Mutating a nanobody against a Flavobacteriales carboxypeptidase regulatory-like domain

An isoleucine on one of the target's strands stood out at this site, with framework and CDR2 side chains of the starting nanobody gathered around it. The target was a carboxypeptidase regulatory-like domain-containing protein from Flavobacteriales. All structures and binding effects here came from calculation rather than experiment.

Target sequence: MSQNSCEPQYISNSRVYAEGNISSVERADIAVKLFADDILISETVTNRDGNFALGGPGTSGEKTLYFNRKIISFNTSNKDCSLSYDSLSIILPAKNTSYKFPQIVLEQ

Starting nanobody: EVQLVESGGGLVQAGGSLRLSCVASGINANLRFAAWYRQPPGNERDWVATIRGDRTYYADSVKGRFTVSRDNAKNTLYLQMNSLEPEDTATYYCWDPQRSIWGQGTLVTVSS

The predicted pose of the binder on its target:
Amino acid sequence: MSQNSCEPQYISNSRVYAEGNISSVERADIAVKLFADDILISETVTNRDGNFALGGPGTSGEKTLYFNRKIISFNTSNKDCSLSYDSLSIILPAKNTSYKFPQIVLEQ
Amino acid sequence: EVQLVESGGGLVQAGGSLRLSCVASGINANLRFAAWYRQPPGNERDWVATIRGDRTYYADSVKGRFTVSRDNAKNTLYLQMNSLEPEDTATYYCWDPQRSIWGQGTLVTVSS
């Protein structure tokens, strides 16, 4: 006797948004990628002043903000952000949907 | 659980020197990747210096005056601050970026 089953529960129906400024000497045209659960969901390049903004559909998995250069430091109001071991990504706490980084310093 | 505790802050005259310490404690605590930040009164927290392995990095405003170093045996990060200016007045924080752990801060006041 087969049993009726419900549709799977999906947790990832929210959007995520990240914005910030790279304040290093080389700040323009820096590639920035946003991943959710190892899936690229958005990408952009910084403008002339080092600003970027990007976003996409969220998931229940880990979210990261990837730079193709090592991150020396960053400031954020999202206190639980951390750096990946290789220092190429900022790990974003899953409980938030918006992340702001007024200052990011990259290795030149 | 890793904890960071800063010390060594105080009142100092402009042109003076001060050495801050940050002691890391807890299982697997280390300071091979660690940073100093400061928060001037009424302002946001600003980056000061980073140590990563054997490399050190400094904000432009402190280059040549501040030196970050580490004593691995004591699990202690140091910030040697020379030629202090009134603009260096701030609460100084130690940060472990990979664990996102901050210390409680130590106040440095530089009087003219």

Numbering runs sequentially along each chain, without an antibody scheme. That isoleucine, the target's I72, touched the binder's W47, T50 and Y57, while the binder's F33, P97 and Q98 lay against the target's L83. Each variant was made from the best design so far, called the template, and compared with it. Mutations are always in the binder.

The first variant combined R to L at position 52, Y to F at position 57 and W to I at position 95, and its predicted affinity was lower. In CDR2, R52 had formed a salt bridge with the target's E107 and Y57 had hydrogen-bonded to it, while W95 in CDR3 had rested on the target's F74. The replacements could not supply those polar bonds, but no reliable pose emerged and no single mutation could be blamed.

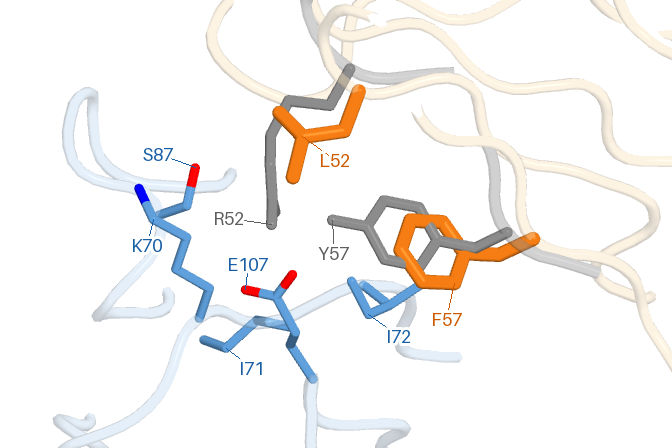
R to L at position 52 and Y to F at position 57 near the target's K70, I72 and E107, with old side chains gray, new ones orange and target residues blue. In every panel, a dashed line is a polar contact in that particular model; the text counts only contacts that most of the models share.

W to Y at position 95, alone, was predicted to improve binding greatly. The tryptophan had lain against the target's F74, whereas tyrosine contacted N75 and hydrogen-bonded to the backbone of T76. The pose shifted, bringing the binder's F33 onto the target's S73 and F74 and costing R52 its salt bridge with E107. A smaller ring with a hydroxyl may have suited this polar stretch, though the gain could have come from the whole rearrangement. This became the template.

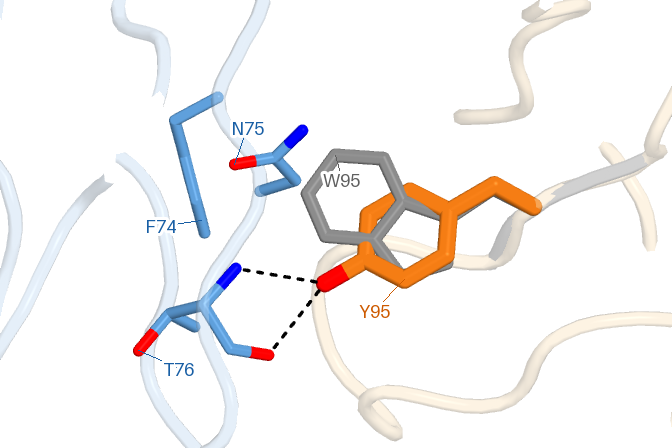
W to Y at position 95 beside the target's F74, N75 and T76, with the old binder laid onto the new pose.

S to M at position 100 was predicted to be strongly deleterious. This CDR3 serine had hydrogen-bonded to the backbone of the target's T76 and touched K79. Methionine is longer and has no hydroxyl, so it may have fitted poorly against that loop, although the variant could not be placed with confidence.

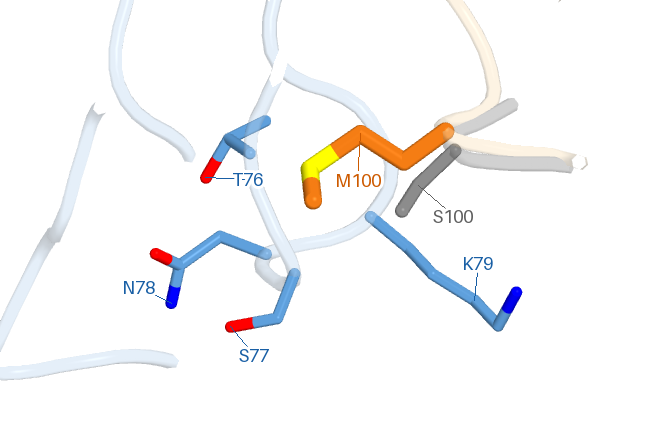
S to M at position 100 near the target's T76 to K79, overlaid on the template's pose.

For T to F at position 50, the predicted effect was large and negative. The CDR2 threonine had sat against the target's S73 and hydrogen-bonded to it. No dependable pose was found, but a phenyl ring would lose that bond and probably crowd the strand.

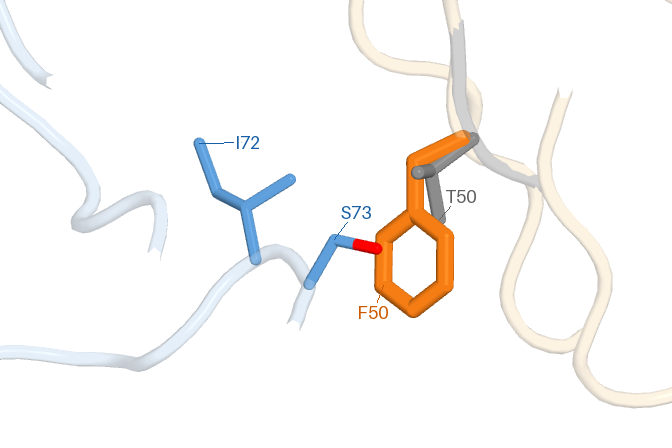
T to F at position 50 beside the target's I72 and S73, overlaid on the template's pose.

S to L at position 100 was predicted to impair binding. Leucine kept the contact with the target's K79 and added F74, but gave up serine's bond to the T76 backbone. The binder's F33 also moved from the target's S73 and F74 to I72. As with methionine, nonpolar bulk seemed a poor exchange for a small hydrogen-bonding side chain.

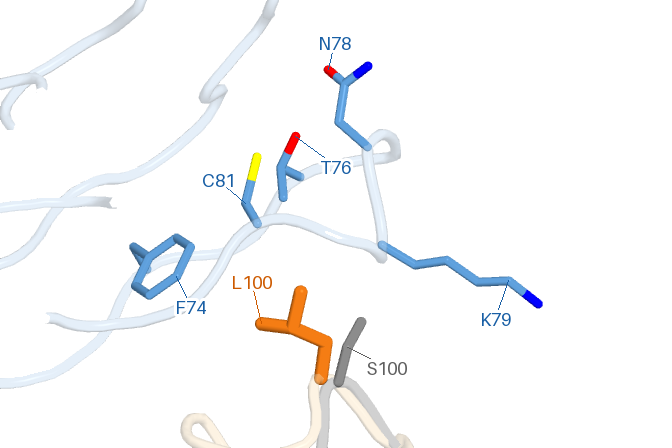
S to L at position 100 near the target's F74, T76 and K79, with the old binder laid onto the new pose.

With T to P at position 50, predicted affinity was far lower. The binding mode was left uncertain. Proline is compact, so bulk alone was an unlikely explanation. It lacks the hydroxyl that had bonded to the target's S73, and it may also have distorted the binder's own strand.

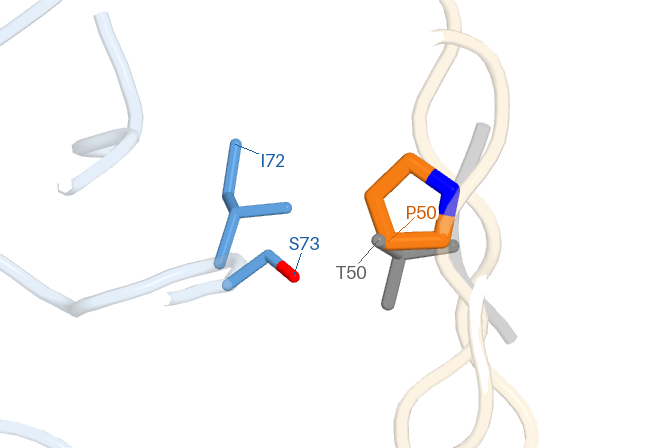
T to P at position 50 next to the target's I72 and S73, overlaid on the template's pose.

F to Y at position 33 was predicted to impair binding severely. This CDR1 ring had nestled against the target's S73, F74 and L83. An added hydroxyl might have been hard to accommodate in that arrangement, but without a trustworthy pose this remained a guess.

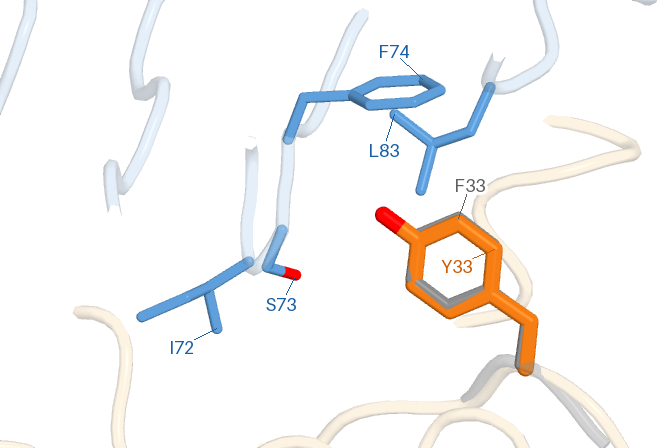
F to Y at position 33 among the target's S73, F74 and L83, overlaid on the template's pose.

R to W at position 55 also had a strongly negative predicted effect. The CDR2 arginine had been close to the target's K70, another positive charge, so removing it might have been expected to help. The old contact did not explain the result, and no convincing new pose appeared.

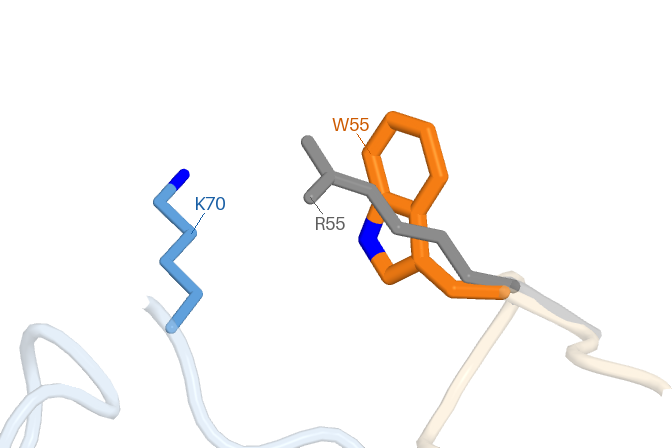
R to W at position 55 near the target's K70, overlaid on the template's pose.

The next variant carried F to M at position 33, R to K at position 52 and S to V at position 100, and its predicted affinity was much lower. In this template, R52 lay against the target's I72 and L83 and hydrogen-bonded to S87. Lysine kept the charge with less reach, methionine removed a ring and valine removed a hydroxyl. The pose was unresolved, and any of them could have contributed.

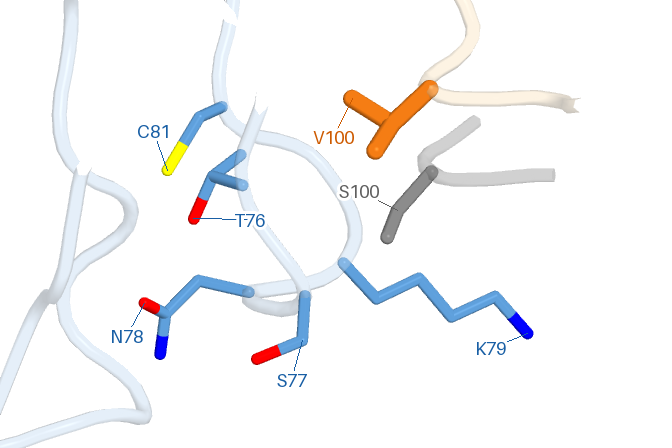
S to V at position 100 beside the target's T76 to K79 and C81.

Together, F to L at position 33, Y to I at position 57 and Y to I at position 95 were predicted to be highly deleterious. Aliphatic side chains replaced rings that had touched the target's L83, I72 and N75, respectively, and the bond from Y95 to the target's T76 backbone was no longer possible. With no credible pose, the effects could not be separated.

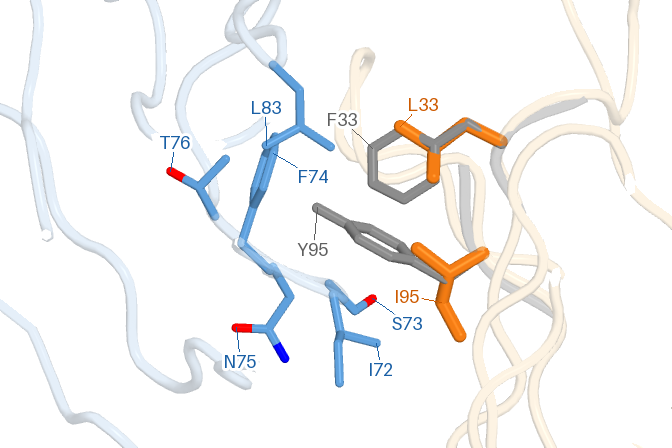
F to L at position 33 and Y to I at position 95 along the target's I72 to T76 and L83, overlaid on the template's pose.

Combining T to H at position 50, R to Y at position 55 and P to W at position 97 gave a much lower predicted affinity. T50 had bonded to the target's S73, R55 had been near K70, and P97 in CDR3 had touched F74. Large rings in place of the compact threonine and proline may have crowded the interface, though the complex could not be modelled reliably.

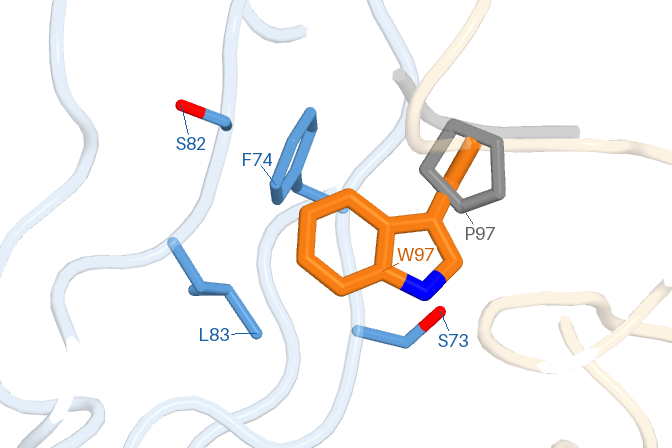
P to W at position 97 near the target's F74, S82 and L83, overlaid on the template's pose.

R to H at position 52 was predicted to be deleterious. Where arginine had lain on the target's I72 and L83 and bonded to S87, histidine only grazed L83 and S87. The binder's T50 also lost its hold on the target's S73. Histidine apparently gave up arginine's contacts without finding a partner of its own.

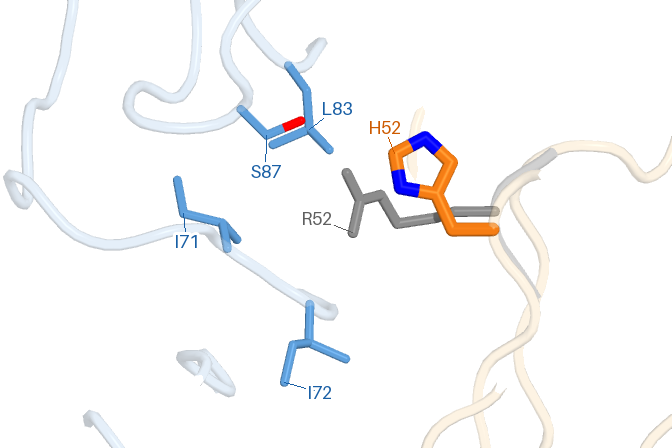
R to H at position 52 near the target's I72, L83 and S87.

Y to F at position 57, this time alone, was predicted to be beneficial. Both rings rested on the target's I72, and tyrosine's hydroxyl had no steady partner in this template. With it gone, the binder's R55 gained a salt bridge to the target's E107, which may account for the gain. The new template carried Y95 and F57.

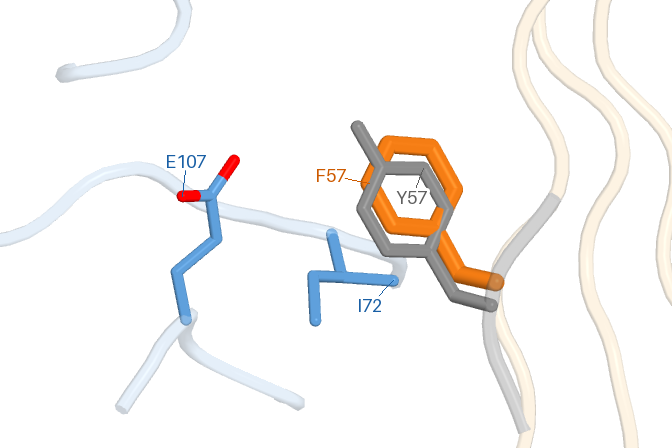
Y to F at position 57 beside the target's I72 and E107.

R to Y at position 99 made predicted affinity far lower. This CDR3 arginine had bonded to the target's K79 only through its backbone, which tyrosine could also do in principle. That contact did not account for the loss, and the variant's placement was uncertain.

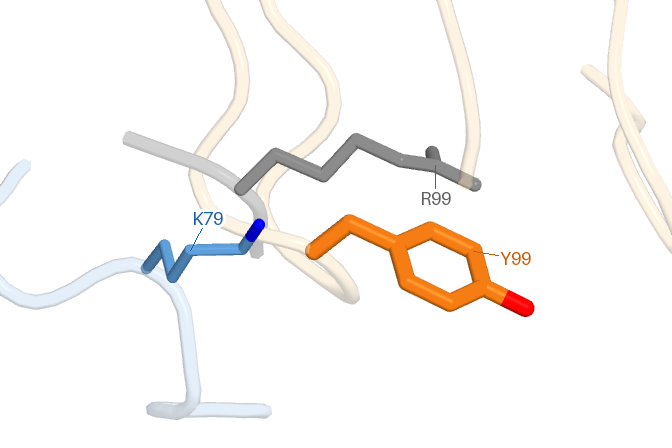
R to Y at position 99 near the target's K79.

Another variant joined R to D at position 52, F to W at position 57 and Y to Q at position 95, and its predicted affinity was higher. The pose shifted again. R52 had bonded to the target's S87 and the backbone of I71 and I72, whereas aspartate formed a salt bridge with K70. The broader W57 ring covered the target's K70 and E107 as well as I72. Q95 exchanged tyrosine's contacts with the target's N75 and T76 for hydrogen bonds to S73 and the F74 backbone.

An acid facing a lysine, wider cover for an isoleucine and an amide beside a polar strand all made chemical sense, but none was tested alone. All three mutations passed into the template.

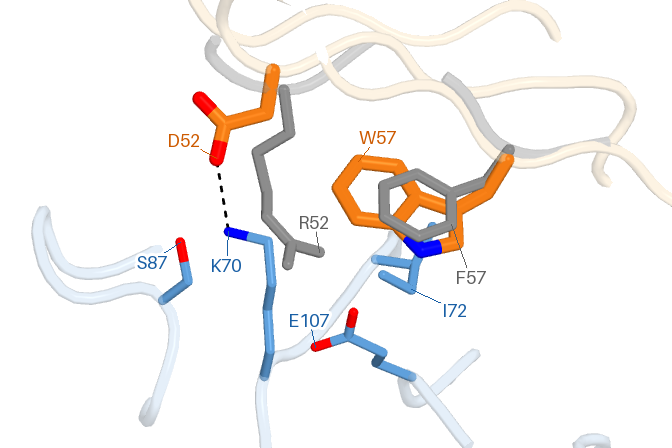
R to D at position 52 and F to W at position 57 near the target's K70, I72 and E107, with the old binder laid onto the new pose.

The predicted effect of F to Y at position 33, R to S at position 55 and Q to Y at position 98 was negative. Y33 stayed on the target's L83 and bonded to the backbone of I71 and I72, so this pose had room for its hydroxyl. Y98 kept glutamine's contacts with the target's L83 and Y85, adding S84 and a bond to the Y85 backbone. S55, however, had no lasting partner and lost the salt bridge to the target's E107. W57 also left E107, and Q95 lost its bond to the target's S73. Those losses may have outweighed the additions, though the responsible mutation was not isolated.

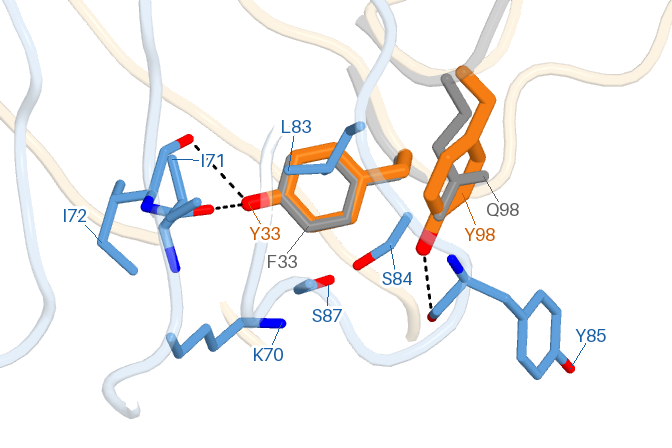
F to Y at position 33 and F-neighbouring Q to Y at position 98 near the target's I71, I72, L83 and Y85.

F to L at position 33, alone, was predicted to be roughly neutral. Leucine lost the contact with the target's I72 but stayed on L83, suggesting that an aromatic ring was not essential in this pose. The template kept F33.

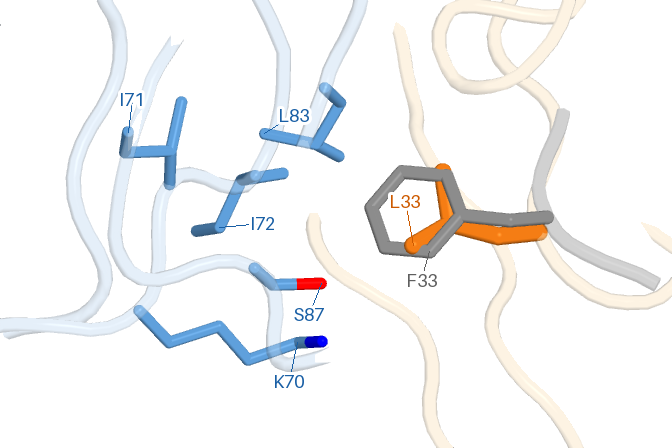
F to L at position 33 near the target's I72 and L83.

T to H at position 50, alone, was predicted to impair binding greatly. Threonine now lay against the target's I72 and hydrogen-bonded to its backbone. Histidine can also hydrogen-bond, but gave no reliable pose. Taken with phenylalanine and proline, this suggested that the position needed both a small size and a well-placed hydroxyl.

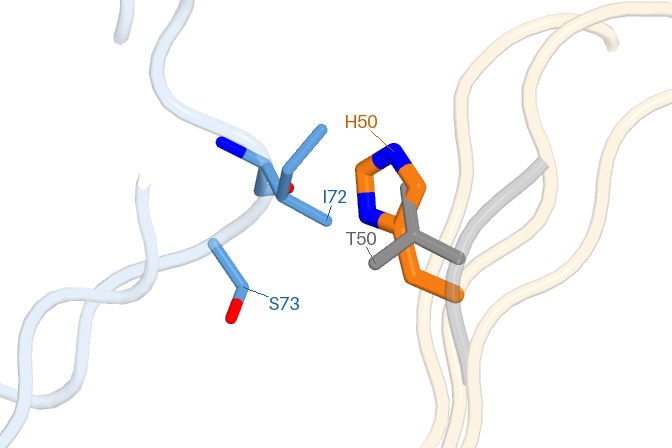
T to H at position 50 beside the target's I72 and S73, overlaid on the template's pose.

The best design overall was the template with D52, W57 and Q95. Its predicted affinity was far higher than that of the starting nanobody, and its interface was modelled with confidence.

Final nanobody: EVQLVESGGGLVQAGGSLRLSCVASGINANLRFAAWYRQPPGNERDWVATIDGDRTWYADSVKGRFTVSRDNAKNTLYLQMNSLEPEDTATYYCQDPQRSIWGQGTLVTVSS

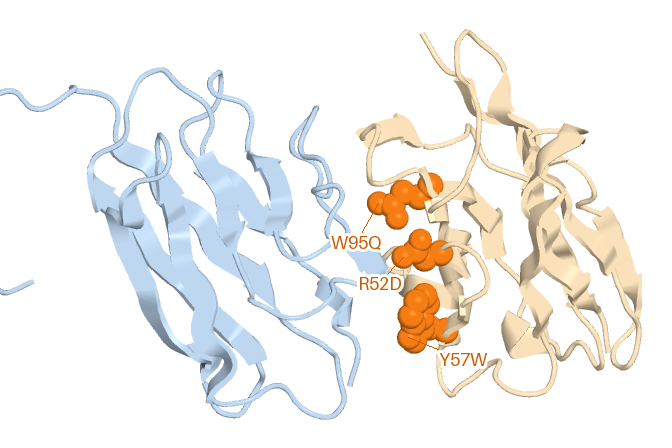
The whole final complex, with the target pale blue, the binder pale orange and side chains that differ from the start as orange spheres.

The predictions favored a binder that covered the target's I72 with nonpolar surface and hydrogen-bonded along the strand from I72 to F74. On the binder, that meant aromatics at 47 and 57, threonine at 50, and polar groups from Y37 and Q95, although W47 and Y37 were never varied. The target's K70 and E107 were matched by an acid at binder position 52 and an arginine at 55, with the evidence for D52, W57 and Q95 applying only to the set. The target's L83 was covered by P97, Q98 and either phenylalanine or leucine at 33, while a small polar serine at 100 suited the neighbouring target loop.

The predictions disfavored rings or proline at binder position 50, nonpolar bulk at 100, histidine at 52, tryptophan at 55 and tyrosine at 33 or 99. Because the pose moved between templates, each preference is safest in the setting where it was tested.